# Mutating a nanobody against Mth938-like domain-containing protein

A phenylalanine in a loop distinguished the site on the target, Mth938-like domain-containing protein. It was followed by a glycine, and the pair was flanked by two strand arginines, with a loop histidine nearby.

Target sequence: MLTDKPSPKIDDFRFGRIIINNKPYHHDVIIFPDHIKPNWRRKEGHMLYVEDLEEVLAYSPDKLIVGCGTFSKMKVPESTLEILKSKGINVVVQKTQEACKTYNQLKQKSNIVAALHLTC

Starting nanobody: QVQLVETGGGLVQPGGSLRLSCTASGFTVSTNDMTWYRQAPGKQRELVAVIFAPDNITNYTDSVRGRFTISRDNTKNMVYLQMNSLKPEDTAVYYCNVEQGKSWGQGTQVTVSS

This is the structural model for those sequences.
Amino acid sequence: MLTDKPSPKIDDFRFGRIIINNKPYHHDVIIFPDHIKPNWRRKEGHMLYVEDLEEVLAYSPDKLIVGCGTFSKMKVPESTLEILKSKGINVVVQKTQEACKTYNQLKQKSNIVAALHLTC
Amino acid sequence: QVQLVETGGGLVQPGGSLRLSCTASGFTVSTNDMTWYRQAPGKQRELVAVIFAPDNITNYTDSVRGRFTISRDNTKNMVYLQMNSLKPEDTAVYYCNVEQGKSWGQGTQVTVSS
Repeated sequence: MLTDKPSPKIDDFRFGRIIINNKPYHHDVIIFPDHIKPNWRRKEGHMLYVEDLEEVLAYSPDKLIVGCGTFSKMKVPESTLEILKSKGINVVVQKTQEACKTYNQLKQKSNIVAALHLTC
Repeated sequence: QVQLVETGGGLVQPGGSLRLSCTASGFTVSTNDMTWYRQAPGKQRELVAVIFAPDNITNYTDSVRGRFTISRDNTKNMVYLQMNSLKPEDTAVYYCNVEQGKSWGQGTQVTVSS
């Protein structure tokens, strides 16, 4: 689970831009302990369905941190939360600025993934 | 002192276009992230579009993506918002500002009405 490489670090977040390990990303991302999935797209932009999280489910983290946008416009249906819980994944949903802080605090302490919506 | 002056608003029919201008003084537009906001009556001011310095990469709120374009002219120290395919929901006072700016201009009214 943990490797010699440190997990990615979020250096800065502003509306529409996140800097991770000194590299800027201008579209939604999923941060895994060992890689970053850039250009993450959902079937419906303001809804997070389990189908949008196939790689997360395959990774099987202990915790998924969801950044739901600067204004919380991305919604996480209860059905999505129930499926994630049934797979043993603890889910935290926060506005993206707070999600970035939570991710940085926890990234070395547990097997976590962050799925981050960068805009609304 | 930092000043922002927004112009270019007006009354337009749905589907129409407007180009808003923002004249900045007291700082250099080319070296700062610049943002357009809007505020509809009775609602909080919301972010619409951002242009990042120095690479000019842009981003937008979902409701305007594909319809609005933020740009800047560094020789005139100005920022623009090209608004196409306007909808009644775009009706608001539009403001520009610099990243973390605390001074606001008067804004420019955009009214989209049939």

Both the structures and the shifts in binding were computed, and none was checked by experiment. Residues were numbered sequentially along each chain, without an antibody scheme.

In the starting model, binder D33 (CDR1) and E99 (CDR3) formed salt bridges with target R17 and R14, respectively, and framework L47 rested on target F15. In CDR2, F52, I57 and N59 together covered target G16, R17 and H26. Each mutant was built from, and compared with, the baseline, meaning the best design up to that point.

## I57→L

The CDR2 mutation I57→L was expected to reduce affinity and was dropped. Isoleucine had rested against target H26. Leucine differed only in where it branched, but the mutant could not be placed reliably on the target, leaving the cause unknown.

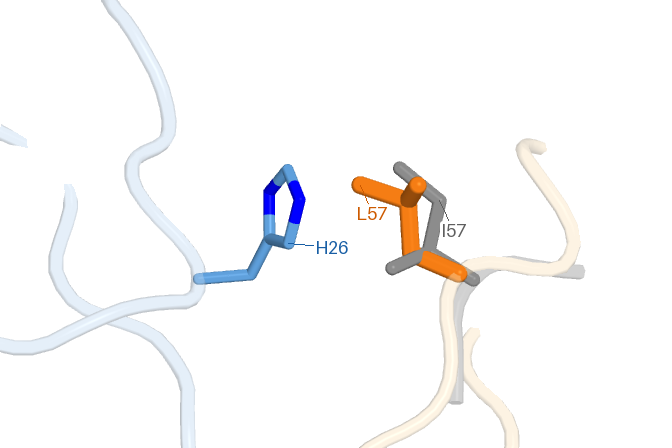
I57→L beside target H26, with the old side chain gray, the new one orange and target residues blue. In every panel, a dashed line is a polar contact in that particular model; the text counts only contacts that most of the models share.

## D33→W and I57→Y

With D33→W and I57→Y, predicted affinity decreased sharply, and the baseline stood. Tryptophan removed the charge that had paired with target R17, while tyrosine added bulk where isoleucine had met target H26. Either could have been responsible, and no dependable model of the complex emerged.

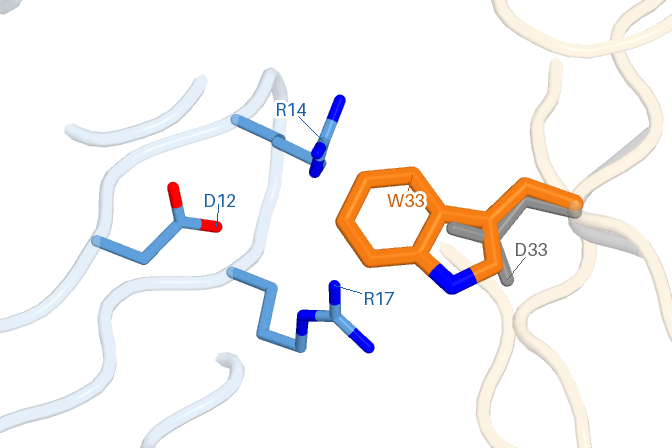
D33→W, laid onto the earlier design's pose, with target D12, R14 and R17.

## D55→E and E99→V

Combining D55→E with E99→V lowered predicted affinity, so neither was kept. Binder D55, in CDR2, had only grazed target H26, whereas E99 had made a salt bridge to target R14 that valine could not form. That loss was a plausible cause, although the mutant's placement was uncertain and neither mutation was isolated.

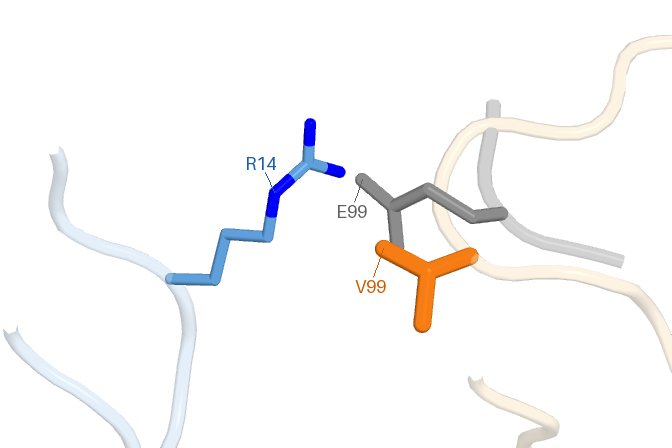
E99→V with target R14.

## F52→Y and N56→D

The CDR2 pair F52→Y and N56→D was expected to enhance affinity greatly and entered the baseline. Tyrosine preserved the ring's packing against target G16, R17 and H26 and added hydrogen bonds to the backbone of target F15 and G16. Position 56 had no lasting contact before or after.

Elsewhere, binder T61 reached target C120, while binder N59 lost its packing on target G16 and its bond to the H26 backbone. The gain could not be assigned to either mutation alone.

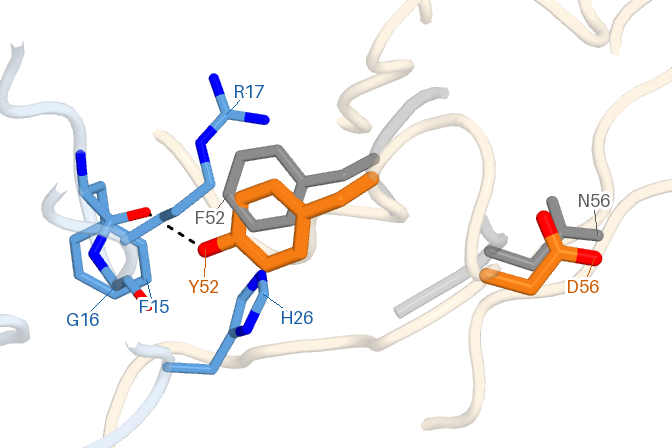
F52→Y and N56→D with target F15, G16, R17 and H26.

## E99→Y

Predicted affinity increased with E99→Y, which was carried forward. Tyrosine gave up the salt bridge to target R14 but lay against both R14 and F15 and hydrogen-bonded to the F15 backbone. Binder D33 took up a salt bridge with that arginine, which probably softened the loss of the glutamate.

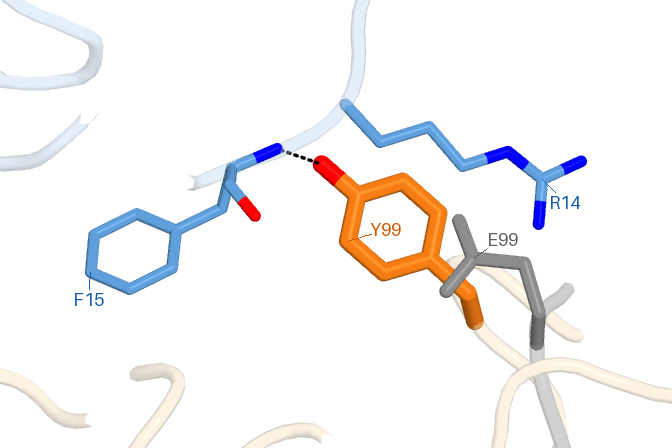
E99→Y with target R14 and F15.

## T58→A

T58→A, in CDR2, raised predicted affinity and joined the baseline. Neither residue made steady contact with the target. The neighboring binder N59, however, left target F15 and recovered its packing on G16 and its bond to the H26 backbone, suggesting an indirect effect on how CDR2 sat.

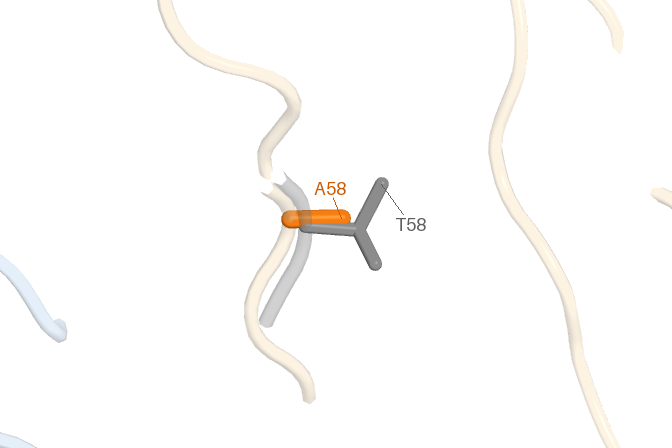
T58→A, with no target residue near enough to be drawn.

## Y99→F

The Y99→F mutant had lower predicted affinity and was set aside. Phenylalanine still leaned on target R14 but lost both the packing on target F15 and the bond to its backbone. The tyrosine hydroxyl apparently anchored the ring there, and a new hydrogen bond from binder D62 to target H46 did not compensate.

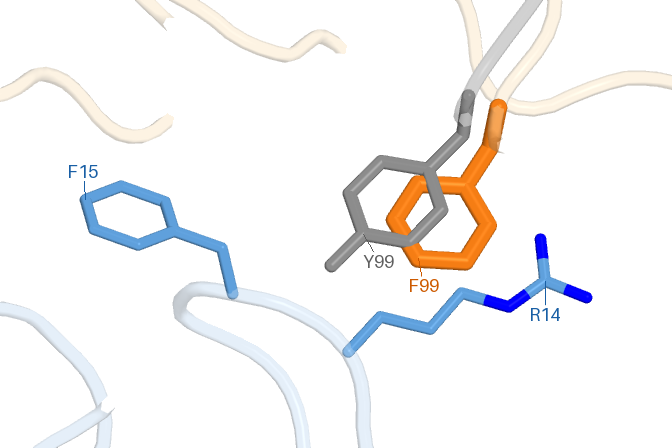
Y99→F with target R14 and F15.

## V50→I and N59→H

Together, V50→I and N59→H in CDR2 were expected to reduce affinity greatly, and both were discarded. Position 50 only brushed target F15 with either side chain. Histidine kept the bond to the target G16 backbone and touched F15, G16 and H26, but hydrogen-bonded to H26 itself in place of its backbone.

Meanwhile, binder Y99 lost its hold on target F15. The added bulk may have disturbed the fit around that loop, though neither mutation was tested alone.

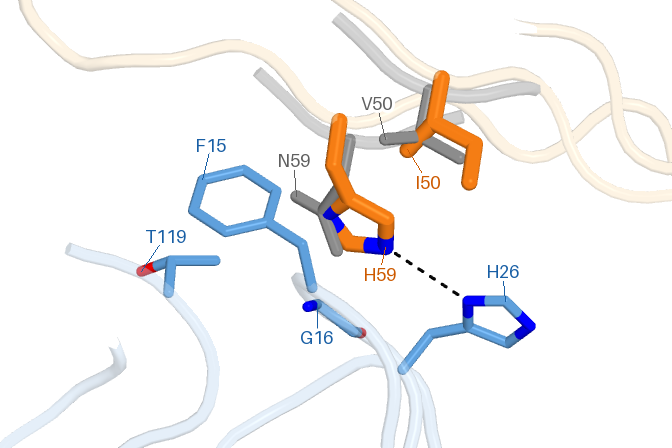
V50→I and N59→H with target F15, G16, H26 and T119.

## Y52→F

The reversal Y52→F left predicted affinity essentially unchanged, and tyrosine stayed. Phenylalanine lost the bond to the target F15 backbone but still covered R17 and H26 and added contact with R14 and G16. In this background the ring seemed to matter more than its hydroxyl, a reason for caution in crediting the earlier gain to the hydrogen bonds of Y52.

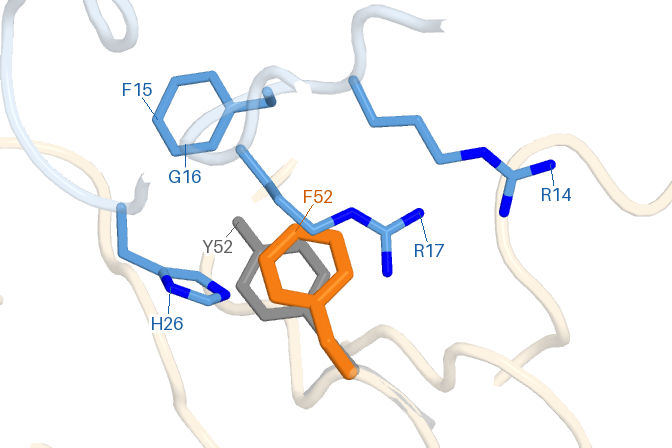
Y52→F with target R14, F15, G16, R17 and H26.

## Y52→F and Y99→D

When Y52→F was paired with Y99→D, predicted affinity decreased and the baseline held. Aspartate formed a salt bridge with target R14 but lacked tyrosine's packing and its bond to the target F15 backbone. Because Y52→F alone had been neutral, Y99→D was the likely cause: a complementary charge seemed insufficient at this position.

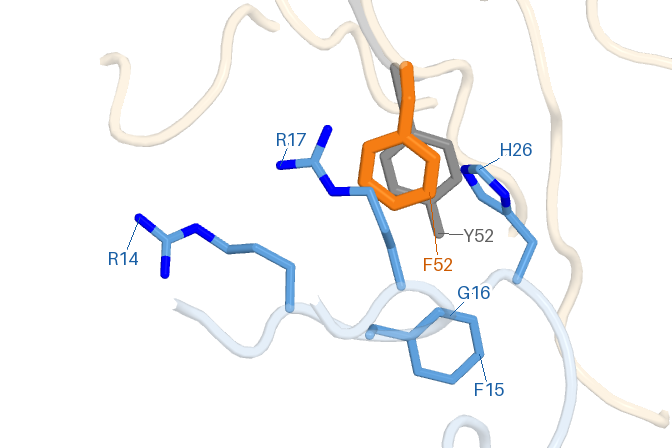
Y52→F in the double mutant, with target R14, F15, G16, R17 and H26.

## Y52→G

Y52→G brought a large decrease in predicted affinity and was not retained. Glycine barely reached target R14 and gave up the packing on R17 and H26 and the bond to the F15 backbone. Despite new contacts elsewhere, binder N59 also lost its bonds to the backbone of target G16 and H26. The ring probably supported the surrounding interface as well as making its own contacts.

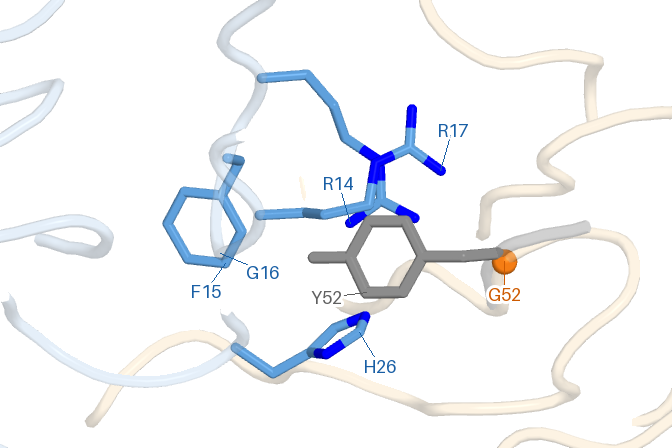
Y52→G with target R14, F15, G16, R17 and H26.

## Y99→R

Y99→R was expected to reduce affinity, so tyrosine remained. Arginine found a salt bridge with target D12 and still lay along R14, but it lost the F15 contacts and brought positive charge close to target R14 and R17. Repulsion and the lost contacts probably outweighed the new pairing.

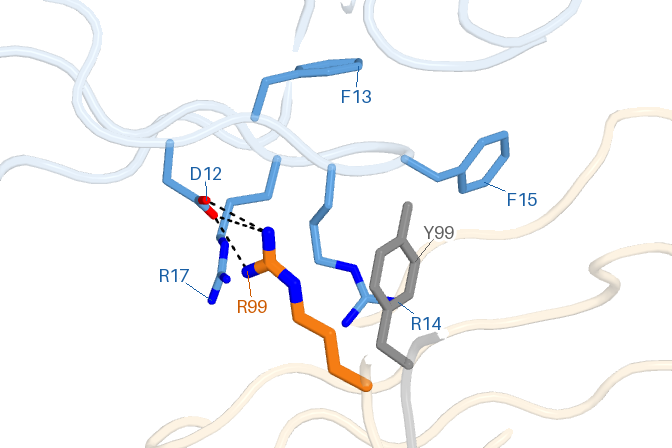
Y99→R with target D12, F13, R14, F15 and R17.

## D55→E and I57→A

With D55→E and I57→A, predicted affinity increased, and the mutant became the baseline. Where aspartate had only grazed target H26, the longer glutamate packed against it, hydrogen-bonded to it and formed a salt bridge with target R17. Alanine preserved contact with H26. The backbone of binder A53 also bonded to target R17, and binder N59 reached target T119.

The smaller residue at 57 may have made room for the glutamate, but their contributions were not separated.

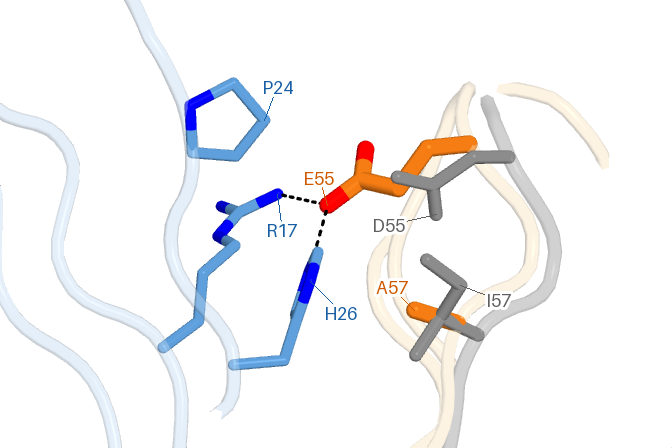
D55→E and I57→A with target R17, P24 and H26.

## D33→I and Y99→L

Predicted affinity fell steeply with D33→I and Y99→L, and neither was adopted. Isoleucine scarcely touched target R14 and R17, both of which aspartate had held in salt bridges. Leucine kept contact with R14 but lost target F15, as did binder T61. Hydrocarbon side chains could not replace the polar interactions, which likely explained the combined cost.

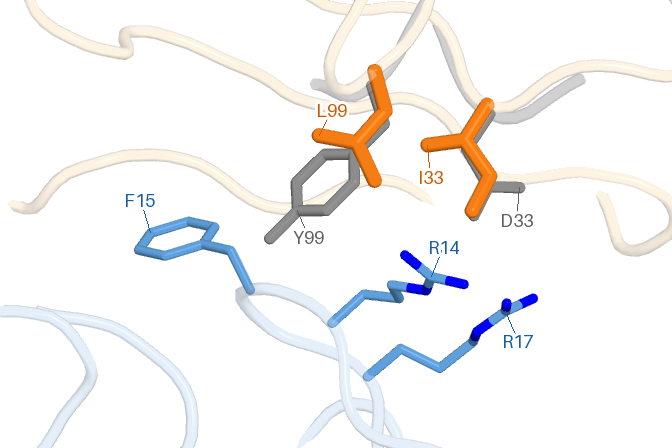
D33→I and Y99→L with target R14, F15 and R17.

## Y52→N

Y52→N was expected to reduce affinity severely and was rejected. Asparagine retained only the packing on target R17, losing that on G16 and H26 along with the backbone hydrogen bonds. As with glycine, a small residue appeared unable to cover the surface that either aromatic ring had spanned.

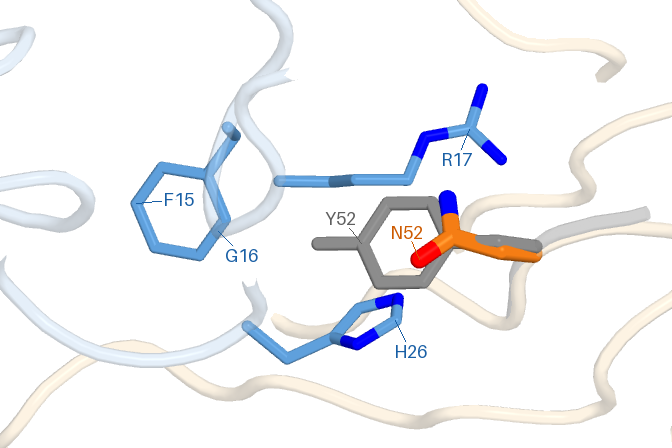
Y52→N with target F15, G16, R17 and H26.

## A57→R

After A57→R, predicted affinity was far lower, and alanine was kept. Arginine still touched target H26, but binder E55 lost its packing there, binder Y52 no longer lay on target G16, and the A53 backbone released target R17. A long, positive side chain may have crowded its CDR2 neighbors beside an already basic surface.

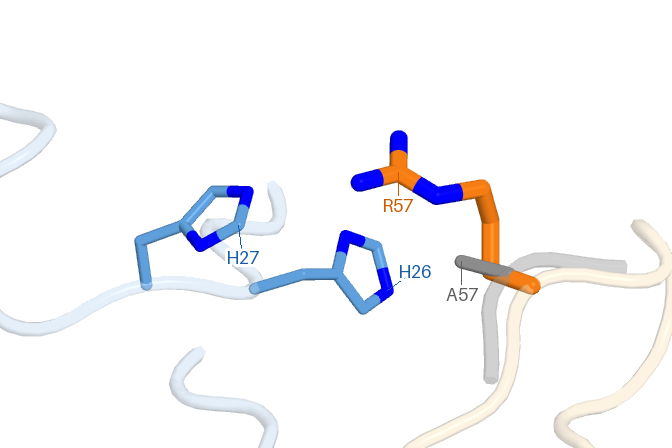
A57→R with target H26 and H27.

## E55→R

The charge reversal E55→R decreased predicted affinity greatly, leaving the baseline intact. Arginine made no stable contact, forfeiting the salt bridge to target R17 and the interactions with target H26. Binder D33, A53 and N59 lost contacts too. The positive charge was probably unwelcome beside R17.

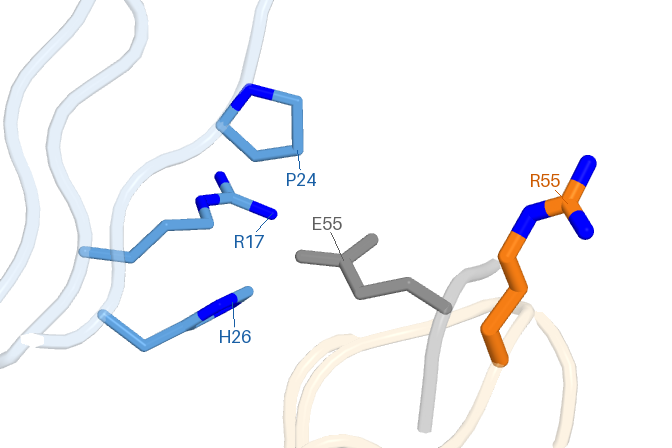
E55→R with target R17, P24 and H26.

## The final design and what the target favored

The best design overall carried F52→Y, D55→E, N56→D, I57→A, T58→A and E99→Y. Its predicted affinity was far above that of the starting nanobody, and its interface was modelled with confidence.

Final sequence: QVQLVETGGGLVQPGGSLRLSCTASGFTVSTNDMTWYRQAPGKQRELVAVIYAPEDAANYTDSVRGRFTISRDNTKNMVYLQMNSLKPEDTAVYYCNVYQGKSWGQGTQVTVSS

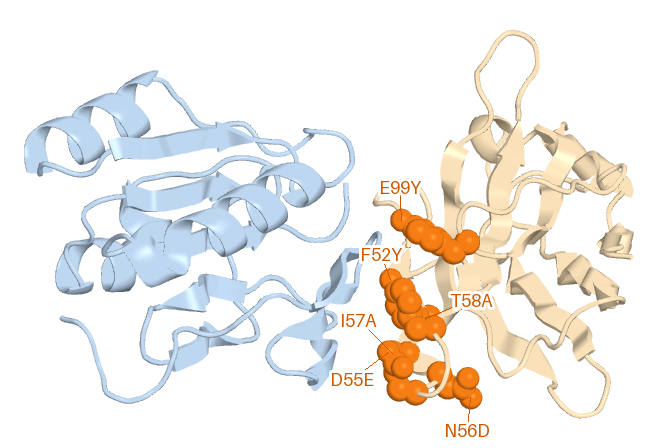
The final complex, with the target pale blue, the binder pale orange and the side chains that differ from the start as orange spheres.

The predictions favored acidic residues at binder positions 33 and 55, facing target R14 and R17, together with two aromatic rings. Position 52 accepted tyrosine or phenylalanine, whereas position 99 did best with tyrosine, which bonded to the target F15 backbone. Binder N59 supplied further backbone hydrogen bonds, and framework L47, T61 and D62 together covered target F15 and C120. Alanine was favored at 58 and, alongside E55, at 57.

The predictions disfavored arginine at 55, 57 or 99 and loss of the ring at 52. On the weaker evidence of paired mutations, they also argued against hydrophobic replacements for D33 and against enlarging positions 50 and 59 together.